A minibinder against a Cloacibacterium penicillinase repressor family protein

A phenylalanine stood among leucines on the helical face of the target, a penicillinase repressor family protein from Cloacibacterium. The site ran from the target's N-terminus across this hydrophobic surface to a short strand. All structures and outcomes here were computed, and remain predictions untested by experiment.

Target sequence: MTSGEEQVMKIIWKLGPTYLKDIMLAFPEPKPHQNTVSTFLKNLVTKNYLKPASEGRIHKYEISVTQENYKKTLLKNFILNFYDNNPNALLVDLMNEGMVQLSMPEKEKEKDKKKKKKKKK

Starting binder, 64 residues: GEEEEEEEISRQVEYLFEMLTEFIYNAIGGNPDLSRFRVTIDEAGLRRKLRRYLRRRMRRRRRQ

The two are predicted to dock like this:
Amino acid sequence: MTSGEEQVMKIIWKLGPTYLKDIMLAFPEPKPHQNTVSTFLKNLVTKNYLKPASEGRIHKYEISVTQENYKKTLLKNFILNFYDNNPNALLVDLMNEGMVQLSMPEKEKEKDKKKKKKKKK
Amino acid sequence: GEEEEEEEISRQVEYLFEMLTEFIYNAIGGNPDLSRFRVTIDEAGLRRKLRRYLRRRMRRRRRQ
Repeated sequence: MTSGEEQVMKIIWKLGPTYLKDIMLAFPEPKPHQNTVSTFLKNLVTKNYLKPASEGRIHKYEISVTQENYKKTLLKNFILNFYDNNPNALLVDLMNEGMVQLSMPEKEKEKDKKKKKKKKK
Repeated sequence: GEEEEEEEISRQVEYLFEMLTEFIYNAIGGNPDLSRFRVTIDEAGLRRKLRRYLRRRMRRRRRQ
């Protein structure tokens, strides 16, 4: 998804299924020409981010890929490319680098379990 | 150009950061061996790691 296409998708994810005229109204300054936005929409349909619904007088663009699913795909590709599709390897790596740290909460629930192990055999 | 690439990278860093922090909290909270621990995340470090990944990915374009 190119930078211009991403701008269009952000607007549509915010508006919901919508029409070209509403996208143009919501575009921040400086606004691209309508033909440029129309080209972005065509590309987004080809890439399956949107579906056109052409029933009646006007074309409505419906959302095929939600923003949440797009974000999940970014994470999935990150794990695929760096961790060989192994999410546990990601977690272990982040812990080893100190980016994720676990600390014991104030409560002391663990102390009793060691009594069972002290029976020598 | 470069400016457009850096803007795209910054947007994707925030998306990945959001999803990755959610993934981390869910993975630890859903594991009975780990769920009793408090989780602390180095957010600046994590953002730097994501930015390096995305820059590397952008450069491997193809141009393919």

The binder's first helix lay along the target's Tyr70, Leu74, Leu75 and Leu90, its strand paired with target Gln101 and Ser103, and its second helix covered that phenylalanine, Phe78. Each mutant was made from the working design, the best so far, and compared with it. All replacements were in the binder.

1. Against the starting design, the Arg11Glu, Ile24Ser mutant was predicted to lose on affinity. In the first helix, Arg11 had formed a salt bridge with target Glu6 and a hydrogen bond to Ser3, while Ile24 had rested on target Leu91, Leu94 and Val100. The mutant could not be placed reliably, so its contacts were unknown. Charge repulsion or lost hydrophobic burial could have been responsible, and neither replacement was kept.

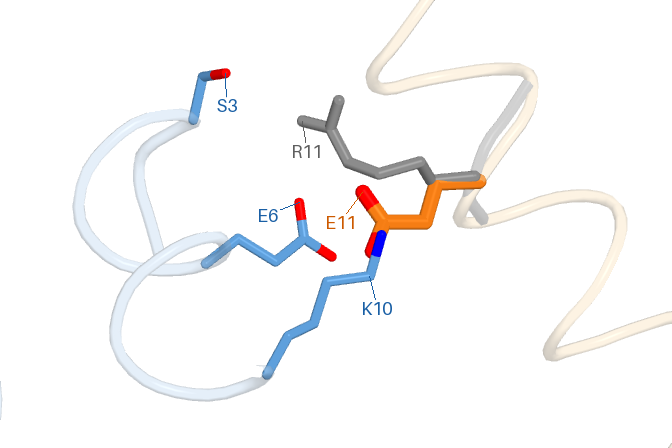
Arg11Glu, overlaid on the earlier design's pose near target Ser3, Glu6 and Lys10, with the old side chain gray, the new one orange and target residues blue. Dashes in these pictures mark polar contacts in a single prediction; the discussion ignores those that don't recur across predictions.

2. The pair Glu8Leu and Val13Gly was predicted to outperform the working design. Glu8 had sat close to the like charge of target Glu6, whereas leucine packed against both Glu6 and Ser3. Position 13, in the same helix, made no lasting target contact either way. Relief of repulsion was the likelier explanation, though the two were not tested apart. Both were carried forward.

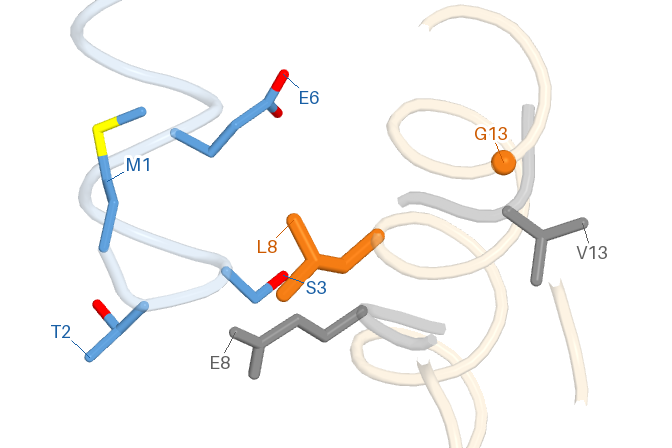
Glu8Leu and Val13Gly, with target Met1, Thr2, Ser3 and Glu6.

3. With Leu8Lys and Arg11Ile, the binder was predicted to hold the target about as tightly as before. Lys8 still touched target Ser3 and hydrogen-bonded to the Met1 backbone. Ile11 lay against target Glu6, giving up the salt bridge but also removing a positive charge near target Lys10. Gains and losses may have cancelled, and the working design stood.

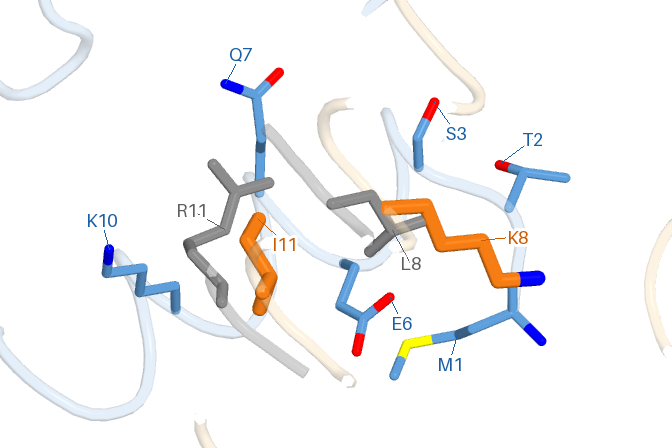
Leu8Lys and Arg11Ile, with target Met1, Ser3, Glu6 and Lys10.

4. The Asp42Val mutant tied with the working design on predicted affinity and was set aside. In the loop after the binder's strand, both residues packed on target Met99 and shared a backbone hydrogen bond with it, a bond that needs no particular side chain.

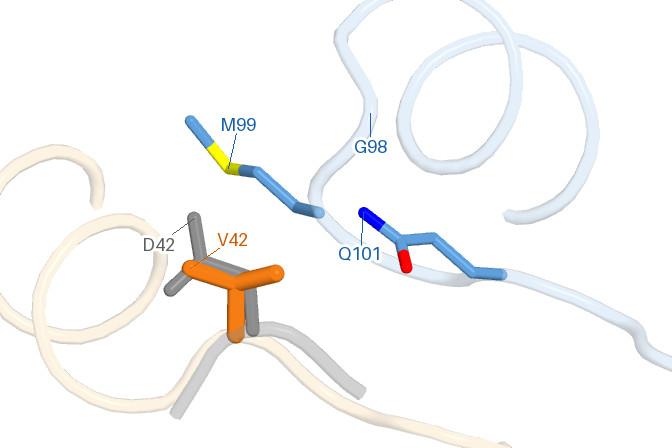
Asp42Val, with target Gly98, Met99 and Gln101.

5. Together, Gln12Val and Tyr53Ile were expected to match the working design. Val12 stayed against target Leu74 but could not make glutamine's hydrogen bond to Tyr70. In the second helix, Ile53 covered target Phe78 and Phe82 as tyrosine had, and binder Leu16 now reached Phe78. A loss at one position might have masked a gain at the other. Neither was retained.

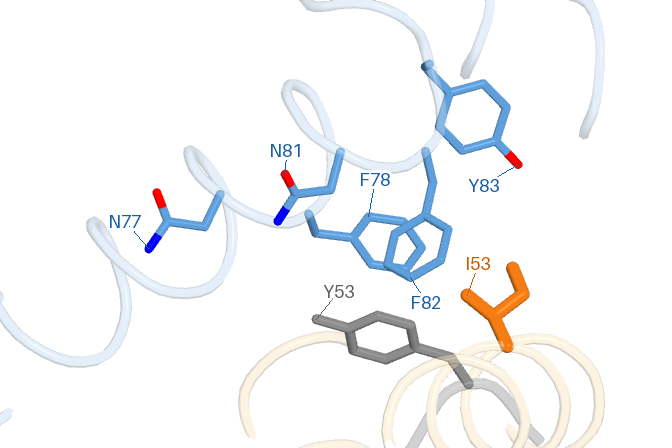
Tyr53Ile, with target Phe78, Asn81 and Phe82.

6. Ile28Asn was predicted to loosen binding and was dropped. Late in the first helix, Ile28 had packed against target Leu91 and Leu102, but asparagine only grazed Leu102. Binder Phe23 and Ile24 also lost contact with target Leu90 and Leu94, respectively. A polar amide probably suited this hydrophobic patch poorly.

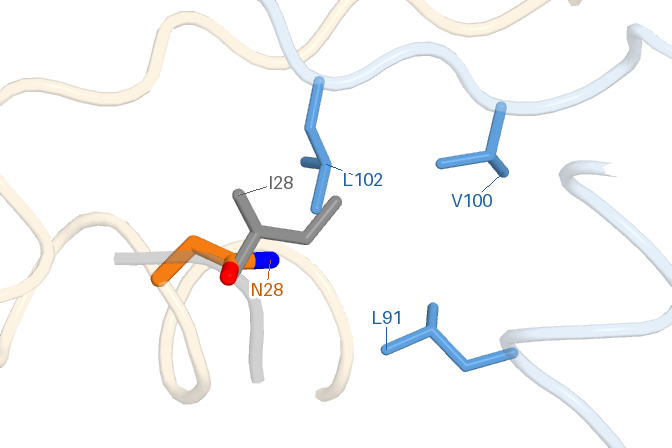
Ile28Asn, with target Leu91, Val100 and Leu102.

7. Against the working design, Arg36Asn came out level on computed affinity. This loop arginine had lain on target Met104 and formed a salt bridge with Asp112, while asparagine merely brushed Pro105. Those peripheral contacts apparently contributed little, and Arg36 remained.

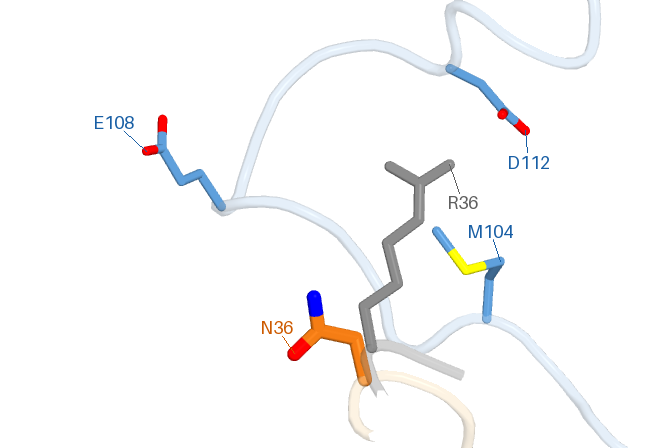
Arg36Asn, with target Met104, Glu108 and Asp112.

8. The replacement Phe37Tyr was predicted to match the working design and was not taken up. Just before the binder's strand, either ring lay across target Leu102, Ser103 and Met104. The hydroxyl added no evident interaction, and binder Arg36 slipped off Met104.

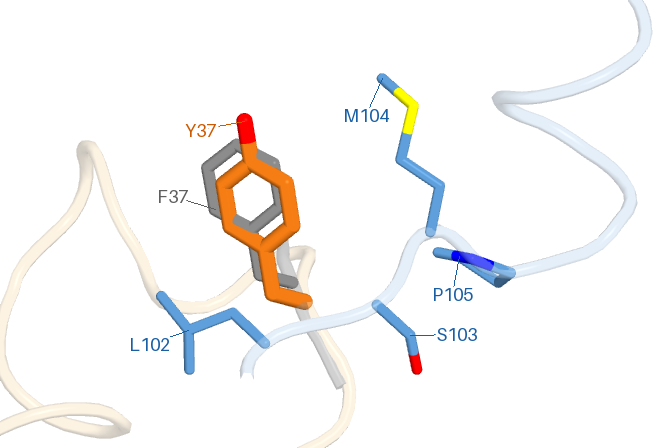
Phe37Tyr, with target Leu102, Ser103, Met104 and Pro105.

9. With Tyr53Leu, the binder was predicted to bind more tightly. Leucine packed on target Phe78 and Phe82, like tyrosine before it. Around it the packing shifted: binder Leu16 reached Phe78, and binder Leu46 took over from Leu20 and Ile24 on target Leu94. The smaller residue may have let the helices seat better, although Ile53 had also brought Leu16 onto Phe78 in a mutant that only tied. Leu53 joined the working design.

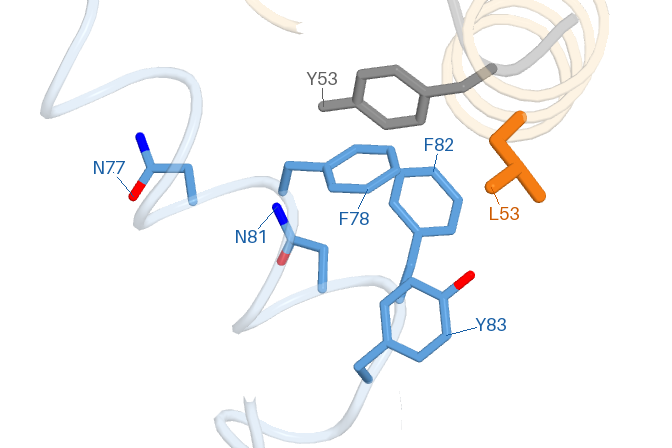
Tyr53Leu, with target Phe78, Asn81 and Phe82.

10. The Leu20Phe mutant lost to the working design on predicted affinity. Midway along the first helix, the ring kept leucine's contacts with target Leu75 and Leu90 and added Phe78, while binder Met19 came away from target Lys72. The ring may have been too bulky despite its wider reach, so Leu20 stayed.

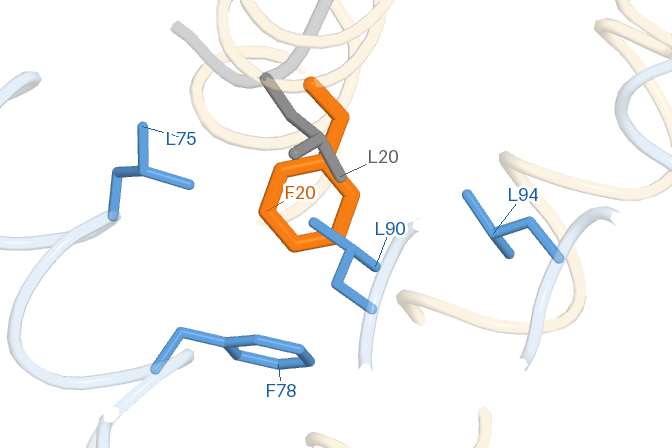
Leu20Phe, with target Leu75, Phe78, Leu90 and Leu94.

11. The combination of Glu7Ser and Ile41Leu was expected to perform on a par with the working design. Position 7, early in the first helix, only skimmed target Ser3 with either residue. On the strand, Leu41 packed against target Val100, where isoleucine had scarcely reached Met99, but binder Leu8 lost touch with target Thr2. Neither replacement went forward.

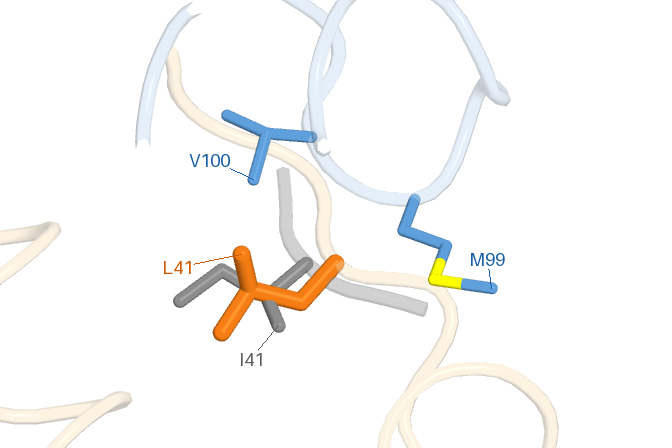
Ile41Leu, with target Met99 and Val100.

12. With Asp42Glu and Leu50Phe, binding was predicted to weaken. Glu42 kept the backbone bond and packing with target Met99, and Phe50, in the second helix, met target Phe78 as leucine had. The contacts therefore did not explain the loss. Since position 42 had tolerated valine, crowding by the new ring was plausible but unproven. Both were discarded.

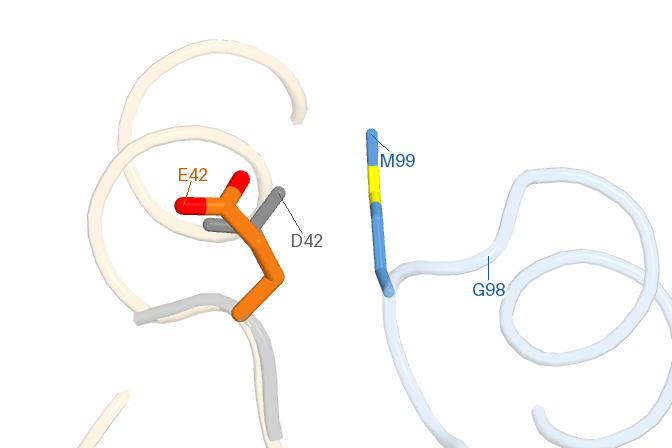
Asp42Glu, with target Gly98 and Met99.

13. Against the working design, the Gln12Arg mutant was predicted to win on affinity. Arginine preserved glutamine's hydrogen bond to target Tyr70 and its packing on Leu74, then added a salt bridge with Glu6 and a hydrogen bond to the Met1 backbone. Its long side chain and branched, charged tip seemed well suited to spanning these groups, even though binder Arg11 lost its bond to target Ser3. Arg12 was adopted.

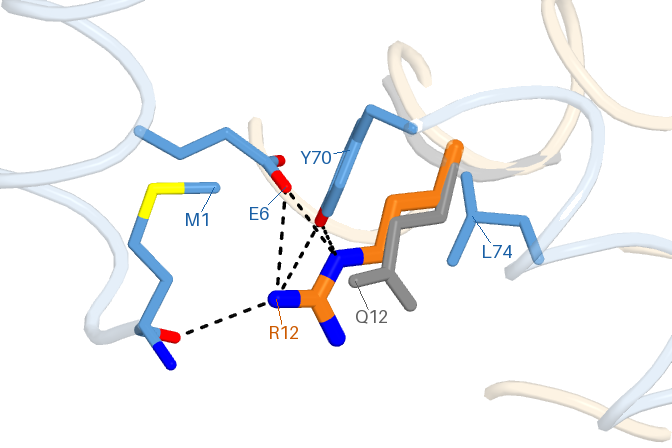
Gln12Arg, with target Met1, Glu6, Tyr70 and Leu74.

14. The replacement Ile24Val was computed to equal the working design. Though a carbon shorter, valine still packed on target Leu91 and Val100, suggesting that either branched hydrophobic residue sufficed. Binder Leu46 drifted off target Leu94, and Ile24 was retained.

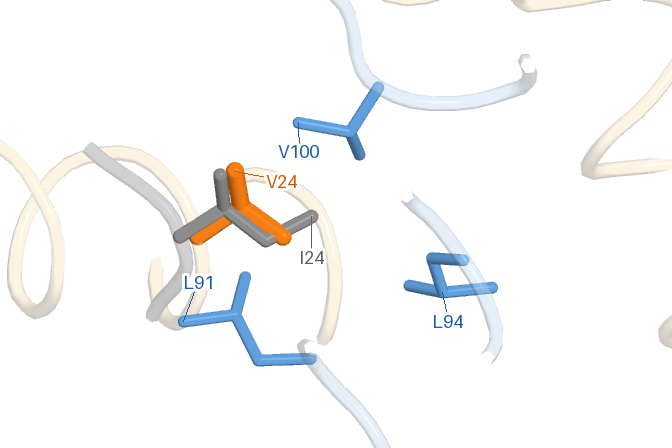
Ile24Val, with target Leu91, Leu94 and Val100.

15. Asn31Asp left predicted binding essentially unchanged and was not kept. This loop position after the first helix had no persistent target contact with either residue, so the new charge presumably had little to act on.

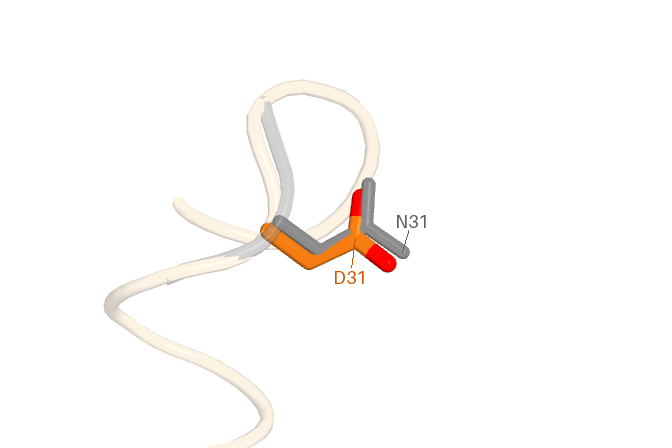
Asn31Asp, with no target residue near enough to be drawn.

16. The Glu7Ile, Leu20Ile mutant beat the working design on predicted affinity. Ile7 just brushed target Ser3, where glutamate had held no stable contact. Ile20 kept target Leu75 and Leu90 and reached Phe78, as phenylalanine had, but without extra bulk. Binder Arg11 and Arg57 also gained hydrogen bonds to target Gln7 and Asn81, respectively. Better fit at position 20 or less negative charge near target Glu6 could have helped, and both replacements were carried forward without being separated.

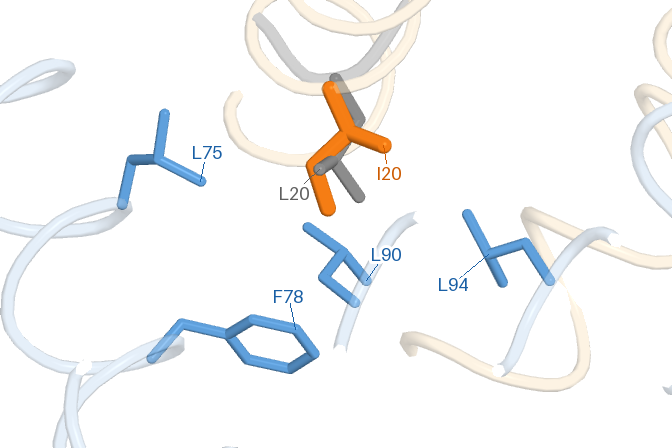
Leu20Ile, with target Leu75, Phe78, Leu90 and Leu94.

17. The pair Leu8Asp and Arg36Gln was predicted to underperform the working design by a wide margin. Asp8 gave up leucine's packing on target Ser3 and Glu6 and put a like charge beside Glu6. Binder Arg11 and Arg12 lost their hydrogen bonds to target Gln7 and Met1, respectively. Gln36 still lay on target Met104, and asparagine had been tolerated there, so suspicion fell mainly on the aspartate. Neither was kept.

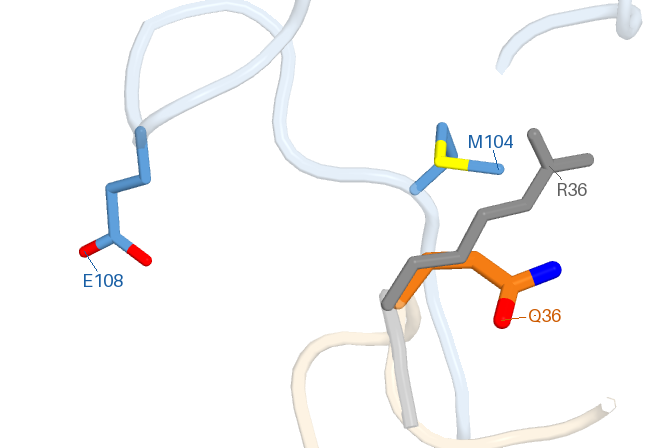
Arg36Gln, with target Met104 and Glu108.

18. With Arg12Lys and Thr40Val, the binder was predicted to bind more loosely. Lys12 kept only the packing on target Leu74, losing arginine's bonds to Met1, Glu6 and Tyr70, and binder Tyr15 lost its hydrogen bond to target Gln67. On the strand, Val40 preserved the backbone bond to target Gln101. Positive charge alone probably could not replace arginine's geometry, though valine's share was not isolated. The working design stood.

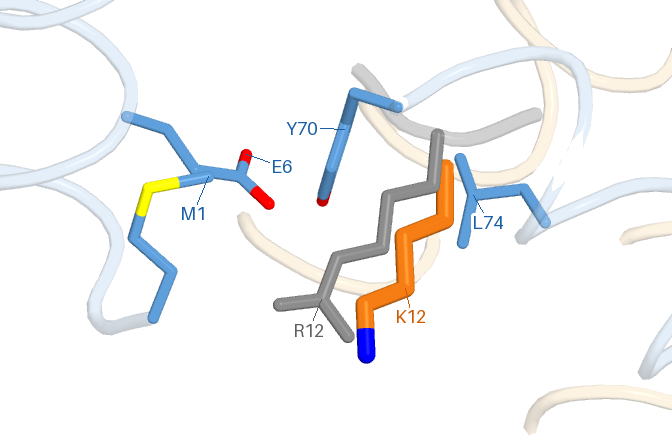
Arg12Lys, with target Met1, Glu6, Tyr70 and Leu74.

The best design overall was mutant 16, carrying Glu7Ile, Glu8Leu, Gln12Arg, Val13Gly, Leu20Ile and Tyr53Leu. It was predicted to bind far better than the starting design, with a confidently modelled interface.

Final sequence: GEEEEEILISRRGEYLFEMITEFIYNAIGGNPDLSRFRVTIDEAGLRRKLRRLLRRRMRRRRRQ

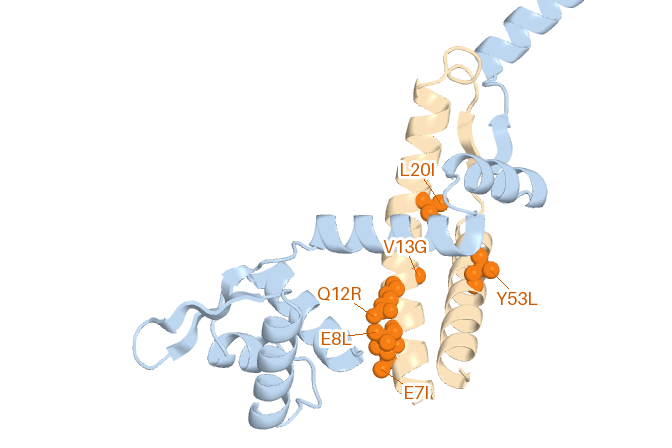
The whole final complex, with the target pale blue, the binder pale orange and the side chains that differ from the start as orange spheres.

On the target's hydrophobic face, the predictions favored aliphatic side chains of moderate size: isoleucine at binder position 20, leucine at 50 and 53 over target Phe78, isoleucine or valine at 24, and isoleucine at 28. Mutants with phenylalanine at 20 or 50, or polar residues at 24 or 28, fared worse, though only the replacements at 20 and 28 were tested alone. Binder Tyr15, Leu16, Met19 and Phe23 completed this surface, flanked by salt bridges from binder Glu18 and Lys49, but none was varied.

Near target Glu6, the predictions favored arginine at binder position 12 and leucine at 8, and argued against acidic residues at 8 and possibly 11. At the far end, binder positions 38, 40 and 42 held the target's strand edge through backbone hydrogen bonds, with either phenylalanine or tyrosine at 37. Loop positions 31, 36 and 42 appeared to leave the most freedom.